# Nanobody design against acyl-coenzyme A thioesterase THEM4

The target is a bacterial acyl-coenzyme A thioesterase, THEM4.

Target sequence: MSEWIDDGYCIACGENNPIGMHLKFEAVGEGIEAKYAFPREFQGYSNMAHGGMIALLLDEIMVNLPWKKYNTPVVSADIRIKLKKPIMTGEPVRARAWFVKEKSRVFIVKSEVLLEKDGTIAAEGEALCVKVDGKKTGI

Starting nanobody, numbered sequentially along the chain: QVQLQESGGGLVQPGGSLRLSCAASGFALSTYAARWYRQAPGEEREFVAFISWNGDNTNYADSVKGRFTISRDNGKNTLYLQMNSLKPEDTAVYFCVAMDGKRVFSWGQGTQVTVSS

The predicted pose of the binder on its target:
């Protein structure tokens, strides 16, 4: 079985990765949220956050929910992303994630990115999160 | 400044009980999951217990199940570990940890527990 170690260099939440997003997650109700604004360094088209960076935000928040609620390391075996509206660089957003289904070996997790200004859902995610052995997580 | 500080360690006889506390300052513990770890001399650090941010989910290492209980009081910004039926093999330095998802947010300083006749 492979070791699933978090050494602080995750591109999304890793504190030690100097080019990372440095996401922080807050518990809200039964799920989690992250506040963020995409810097210019993460733009795709001029003044727009790169769609891949939006997907990274959605993937990471979905992975962190099982960790935060159940102490369960997971990998994203399948990720579906819908990019619905542009997100401007510098524009405050909020990501949130919640469980859809909880099974013995997997979680089905959904996520959204909302524009703070008016609550518009700009992107959506869904992941099949497969549980992995936590013995070798590096904590 | 962010800090976790353990207390309640000490010397206890086999079969006895101790309650460890972990006080958080500089941040609200209520948004973090938390763990207790322990480390005996010459040994690797060992997971002991986990609690979710709102207290609804817990899990334990097999070696402590049925004897130890993790809890939290978010109003007091404090984590607890109730340790019952203590054995010599429970002797270790105990650390609390606040978790931000998969990553460690902050480690405590540690408190010594010694179980000896």
């Amino acid at each position: 079985m492979s070791e699933w170690i978090d050494d602080g260099y995750c591109i999304a939440c890793g504190e030690n990765n100097p080019i990372g997003m440095h996401l922080k997650f807050e518990a809200v109700g039964e799920g989690i949220e992250a506040k963020y604004a995409f810097p210019r360094e993460f733009q795709g088209y001029s003044n727009m956050a790169h769609g891949g960076m939006i997907a990274l935000l959605l993937d990471e928040i979905m992975v962190n929910l099982p960790w935060k609620k159940y102490n369960t390391p997971v990998v994203s075996a399948d990720i579906r992303i819908k990019l619905k509206k542009p997100i401007m660089t510098g524009e405050p957003v909020r990501a949130r994630a919640w469980f859809v289904k909880e099974k013995s070996r997997v979680f089905i997790v959904k996520s959204e990115v909302l524009l703070e200004k008016d609550g518009t859902i700009a992107a959506e995610g869904e992941a099949l999160c497969v549980k992995v052995d936590g013995k070798k997580t590096g904590i | 400044q962010v800090q976790l500080q353990e207390s309640g360690g000490g010397l206890v006889q086999p079969g006895g009980s101790l309650r460890l506390s972990c006080a958080a300052s500089g941040f609200a513990l209520s948004t973090y999951a938390a763990r207790w770890y322990r480390q005996a001399p010459g040994e690797e650090r060992e997971f002991v217990a986990f609690i979710s941010w709102n207290g609804d989910n817990t899990n334990y290492a097999d070696s402590v199940k049925g004897r130890f209980t993790i809890s939290r009081d978010n109003g007091k910004n404090t984590l607890y570990l109730q340790m019952n039926s203590l054995k010599p093999e429970d002797t270790a330095v105990y650390f609390c940890v606040a978790m931000d998802g998969k990553r460690v947010f902050s480690w405590g300083q540690g408190t010594q527990v010694t179980v000896s006749s």

All structures and binding changes here are computed predictions, not measurements.

## Step 1: F50Y

The predicted effect of F50Y on binding is a large decrease. In the parent, the best design so far, the binder's CDR2 residue F50 packs against target K69, Y70 and N71 at the end of a helix. With tyrosine, the model cannot place the binder reliably. The added hydroxyl may lack room or a hydrogen-bonding partner, and the change is discarded.

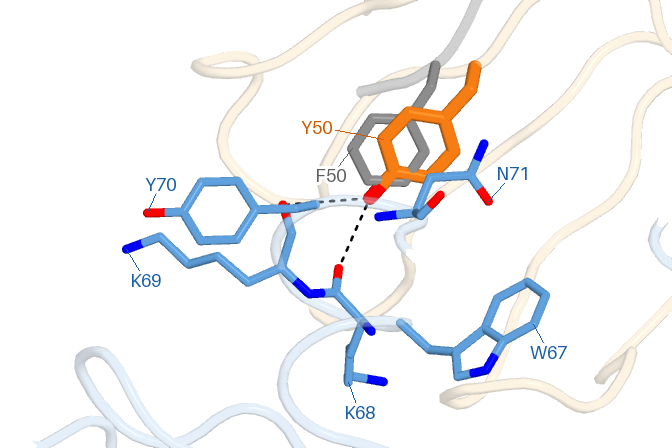
F50Y beside target residues W67 to N71, with the old side chain in gray, the new one in orange and the target's residues in blue. Each close-up shows one of several predicted models, with close polar atoms joined by dashes; the text goes by what most predictions agree on, which may be fewer bonds.

## Step 2: Y32F

The binder is altered by Y32F, and its predicted grip on the target tightens. This CDR1 residue only grazes target K68, whether it is tyrosine or phenylalanine, so the contacts do not explain the gain. Removing the hydroxyl may help the loop settle. The Y32F design becomes the parent.

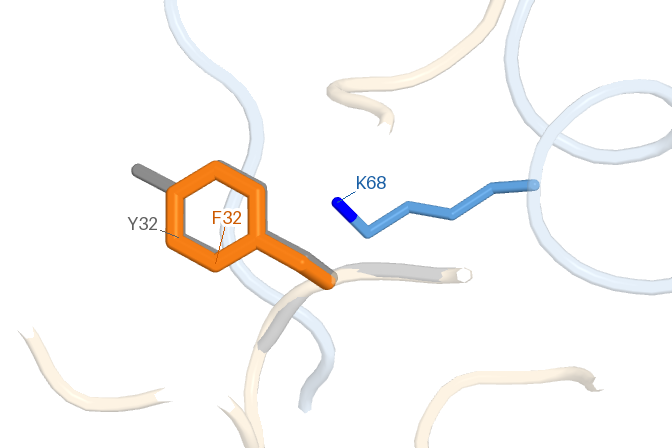
Y32F beside target K68.

## Step 3: K102R

What K102R does is sharply reduce predicted binding. The binder's K102, in CDR3, lies against target D6, C10, C13 and W67, forms a salt bridge with E60 and hydrogen-bonds to N64 through its backbone. Arginine keeps the positive charge, yet yields no dependable model of the complex. Its broad, flat guanidinium group may not fit a site that accepts lysine's compact amine. K102 stays.

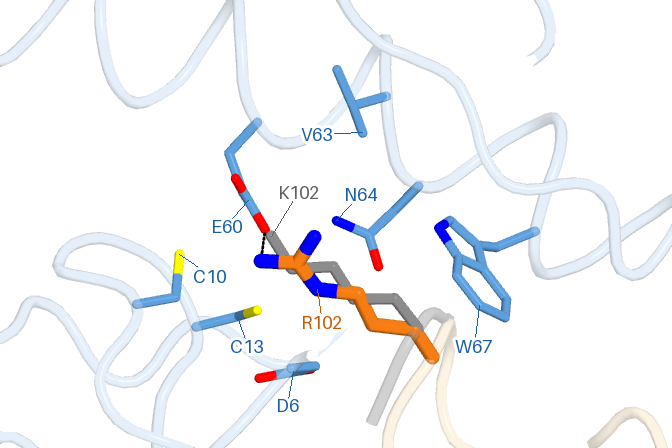
K102R with target D6, C10, C13, E60, N64 and W67.

## Step 4: G101E

For G101E, the computed change in binding is a steep drop. The binder's G101, also in CDR3, makes only slight contact with N64, W67 and K68 on the target helix. Glutamate could in principle pair with K68, but the variant has no reliable bound arrangement. The loop may pass too close to the helix to admit a side chain, or need a backbone shape that favors glycine. The parent is unchanged.

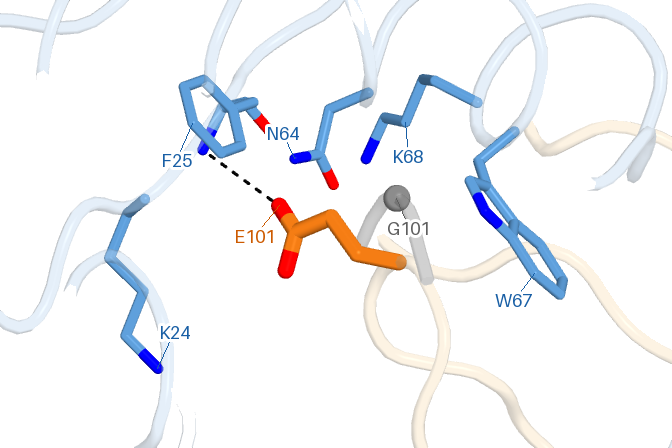
G101E with target K24, F25, N64, W67 and K68.

## Step 5: K102D

K102D alters the binder and greatly loosens its predicted hold. Aspartate is too short to reproduce lysine's packing, and it brings a negative charge to a site flanked by target D6 and E60. The model finds no convincing placement. Together with K102R, this suggests that the site requires both the charge and the slender shape of lysine, which is retained.

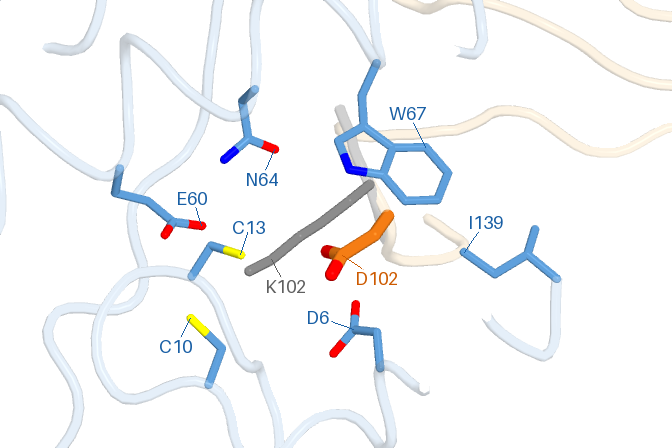
K102D laid onto the parent's pose, with target D6, C10, C13, E60, N64 and W67.

## Step 6: F50Y

F50Y, now made in the design carrying Y32F, again cuts predicted binding sharply. The binder's phenylalanine rests on target K69, Y70 and N71, whereas the tyrosine variant cannot be positioned with confidence. The same result in two backgrounds supports the inference that this patch prefers a ring without a polar tip. F50 is kept.

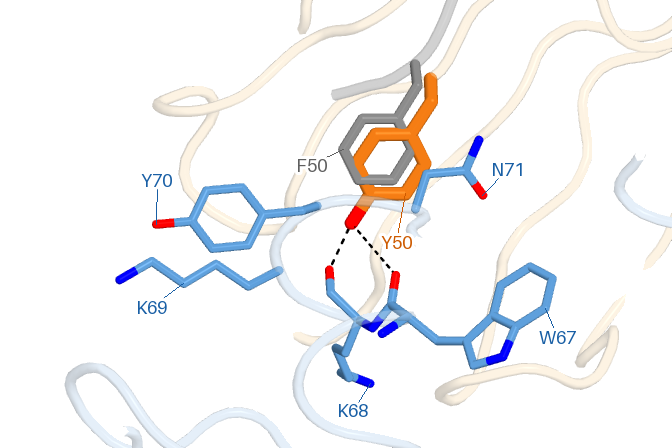
F50Y with target W67, K68, K69, Y70 and N71.

## Step 7: G101W

The predicted binding change for G101W is a large decrease. Tryptophan puts the bulkiest side chain where the binder's glycine just brushes target N64, W67 and K68, and no trustworthy complex results. Since a hydrophobic ring fares as poorly as a charged glutamate, space or backbone geometry is a likelier constraint than polarity. The change is dropped.

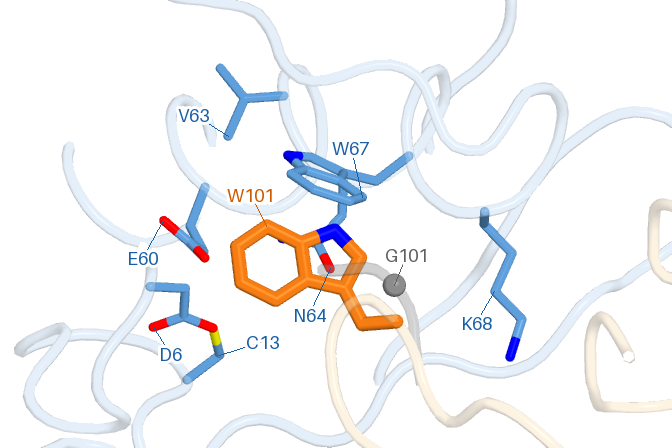
G101W with target D6, C13, E60, N64, W67 and K68.

## Step 8: G101P

With G101P, the binder's modelled grip becomes far weaker. Proline is compact, but it restricts the backbone and removes an amide hydrogen. The light contact with target N64, W67 and K68 gives way to an uncertain placement. All three replacements are consistent with a loop that relies on glycine's small size or conformational freedom, and G101 remains.

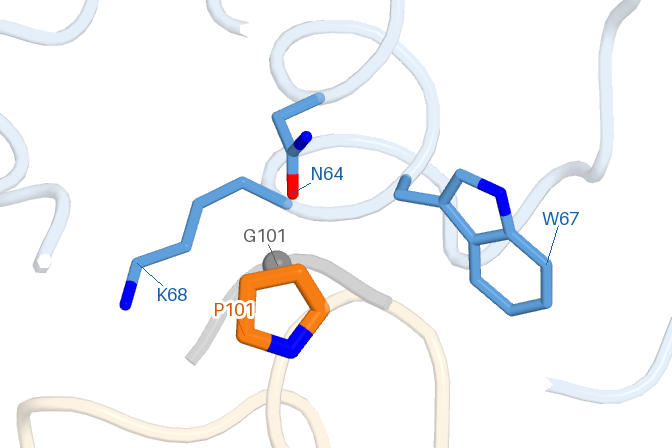
G101P with target N64, W67 and K68.

## Step 9: T31V

What T31V does is boost predicted binding. In CDR1, the binder's T31 hydrogen-bonds to the backbone of target A27, in a strand, and uses its own backbone to bond with K68. Valine has a similar shape, with a methyl in place of the hydroxyl. It keeps the K68 bond, pairs backbone to backbone with A27 and adds packing against E26.

Elsewhere, binder D100 trades its salt bridge with target K68 for a backbone hydrogen bond, and binder K102 stops packing on target D6. The gain plausibly comes from a closer fit along the strand, where valine can rest on the nonpolar part of E26. T31V joins Y32F in the parent.

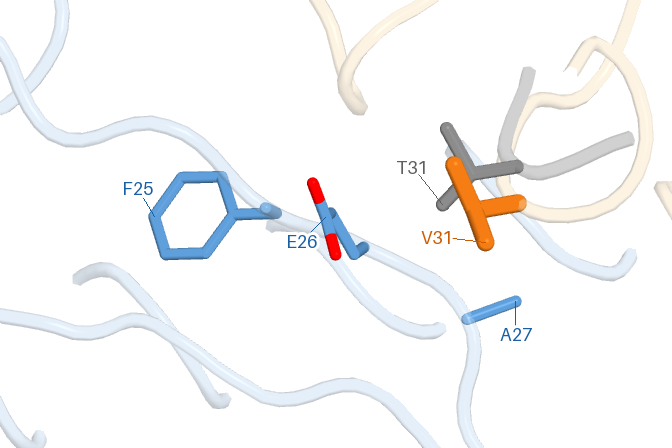
T31V with target F25, E26 and A27.

## Step 10: D100H

The computed effect of D100H is a large loss of binding. The binder's D100, in CDR3, packs against target K24, hydrogen-bonds to the backbone of F25 and bonds to K68 through its own backbone. With histidine, the model reaches no reliable arrangement. A small carboxylate suits a backbone amide between two lysines, and the larger, mostly neutral ring probably cannot take its place. D100 is retained.

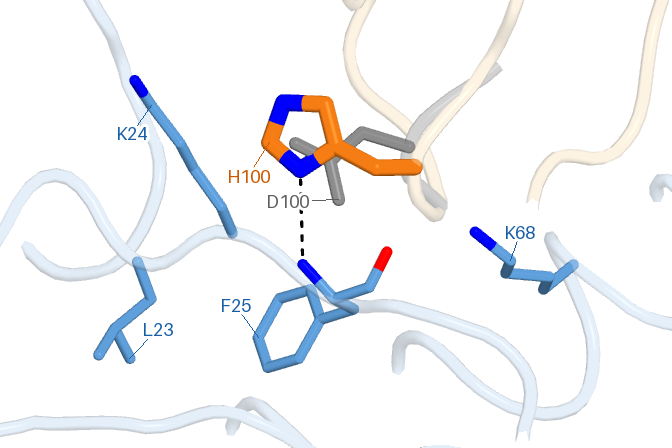
D100H with target L23, K24, F25 and K68.

## Step 11: V104P

The binder is altered by V104P, which strengthens its predicted hold. In the parent, CDR3 residue V104 has no consistent contact with the target, and proline only skims target E15. The larger differences lie nearby. Binder D100 gains packing on target F25, while binder K102 regains packing on target D6 and forms a salt bridge with it.

Binder R103 loses its hydrogen bond to the backbone of target C13, but also moves away from the like-charged target K24. Proline therefore seems to act indirectly, holding the loop in a shape that places its charges better. V104P is carried forward with T31V and Y32F.

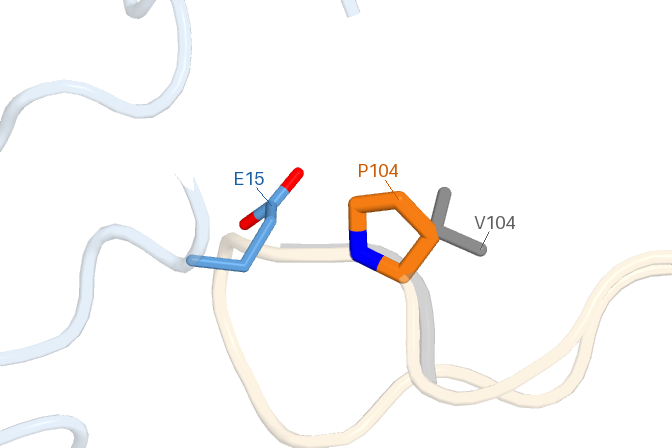
V104P beside target E15.

## Step 12: W53H

W53H greatly reduces predicted binding. The binder's W53, in CDR2, spans target A27, E30, K68 and K69 and hydrogen-bonds to the backbone of G29. Histidine retains only the A27 contact. Binder A33, S52 and R103 also lose their packing on target K68, K69 and G8, respectively, and a new backbone bond from binder M99 to target K68 does not compensate. The smaller ring apparently cannot bridge the target's strand and helix, so W53 stays.

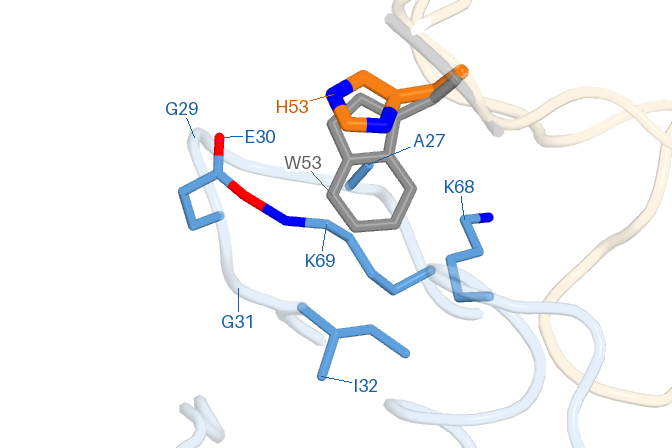
W53H with target A27, G29, E30, K68 and K69.

## Step 13: V31Q

For V31Q, the predicted change in binding is a steep decrease. The binder's glutamine still bonds to target K68 and to the A27 backbone, but lacks valine's packing on E26 and its backbone-to-backbone pairing. Binder D100 recovers its salt bridge with target K68 while losing its backbone bond to that residue and its packing on F25. Binder A33 also leaves K68. A long, polar side chain appears to disturb the fit along the strand, and it is not adopted.

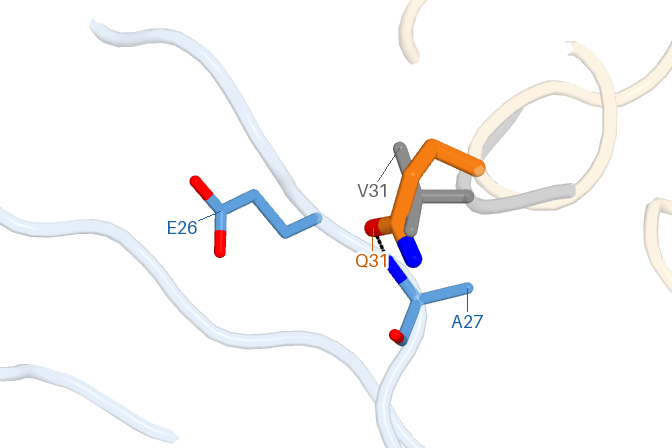
V31Q with target E26 and A27.

## Step 14: V31I

V31I leaves the binder's predicted grip about as it was. Isoleucine reproduces valine's packing on target E26, the backbone pairing with A27 and the bond to K68. Both residues are nonpolar and branch at the beta carbon, and the extra carbon brings no evident benefit. The parent keeps V31.

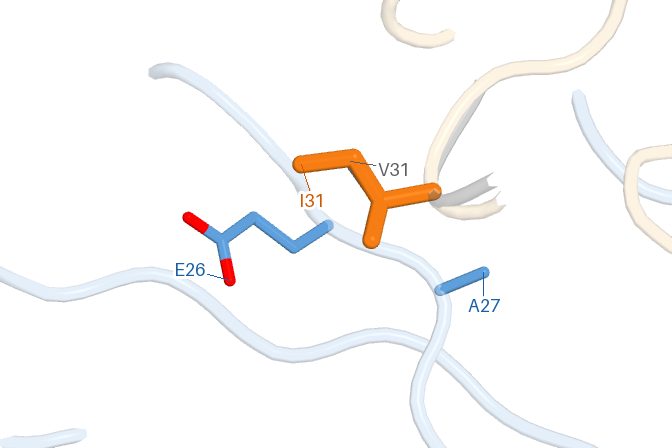
V31I with target E26 and A27.

## Step 15: V31W

What V31W does is lower predicted binding by a wide margin. The binder's backbone bonds to target A27 and K68 survive, but packing on E26 disappears. Hydrophobicity alone thus seems insufficient: of the five residues examined here, only valine and isoleucine pack against E26, and they fare best. The change is discarded.

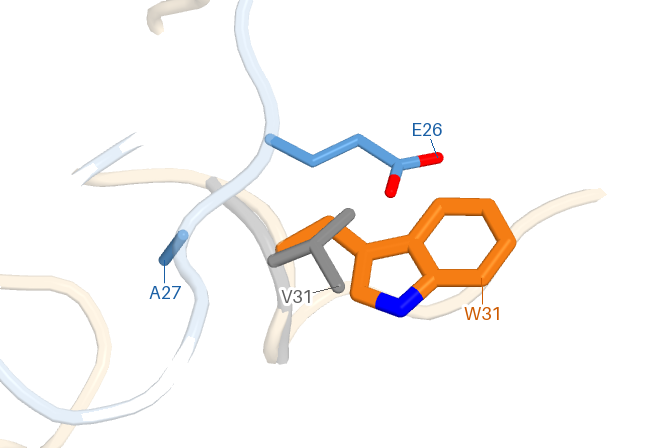
V31W with target E26 and A27.

## Final design: T31V+Y32F+V104P

The best design overall carries T31V+Y32F+V104P. Its predicted binding is far better than that of the starting nanobody, and its interface is modelled with confidence.

Final sequence: QVQLQESGGGLVQPGGSLRLSCAASGFALSVFAARWYRQAPGEEREFVAFISWNGDNTNYADSVKGRFTISRDNGKNTLYLQMNSLKPEDTAVYFCVAMDGKRPFSWGQGTQVTVSS

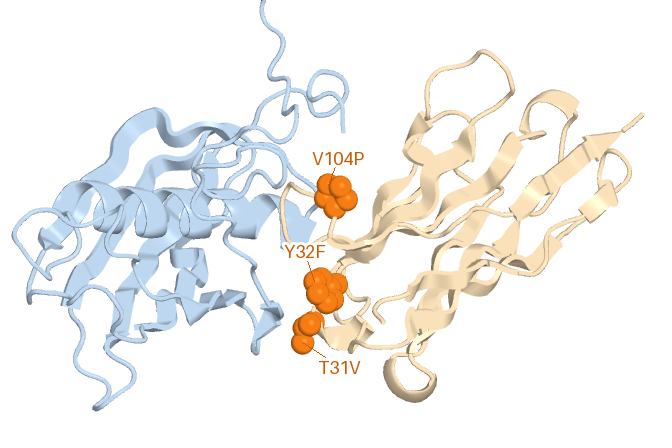
The whole final complex, with the target in pale blue, the binder in pale orange and the side chains that differ from the start as orange spheres.

## What the target wants from a binder

The predictions favor a binder that surrounds the target helix from E60 to Y70 and also engages the neighboring strand. In CDR1, they favor valine or isoleucine at position 31, against target E26 and A27, and phenylalanine over tyrosine at 32. In CDR2, they favor the plain ring of F50 on target K69 to N71 and the broad ring of W53 between strand and helix.

In CDR3, the preferred residues are a small acid at 100 for the target's F25 backbone, glycine at 101 beside the helix and lysine at 102 for target D6 and E60. Binder R103 adds salt bridges to target D6 and E15, although no replacement tests its importance. Proline is favored at 104, probably because it shapes the loop.

The predictions argue against long polar or bulky side chains at binder position 31, a hydroxyl at 50, histidine at 53 or 100, and the replacements examined for G101 and K102. Even arginine for lysine is poorly tolerated at 102, so shape appears to matter as well as charge.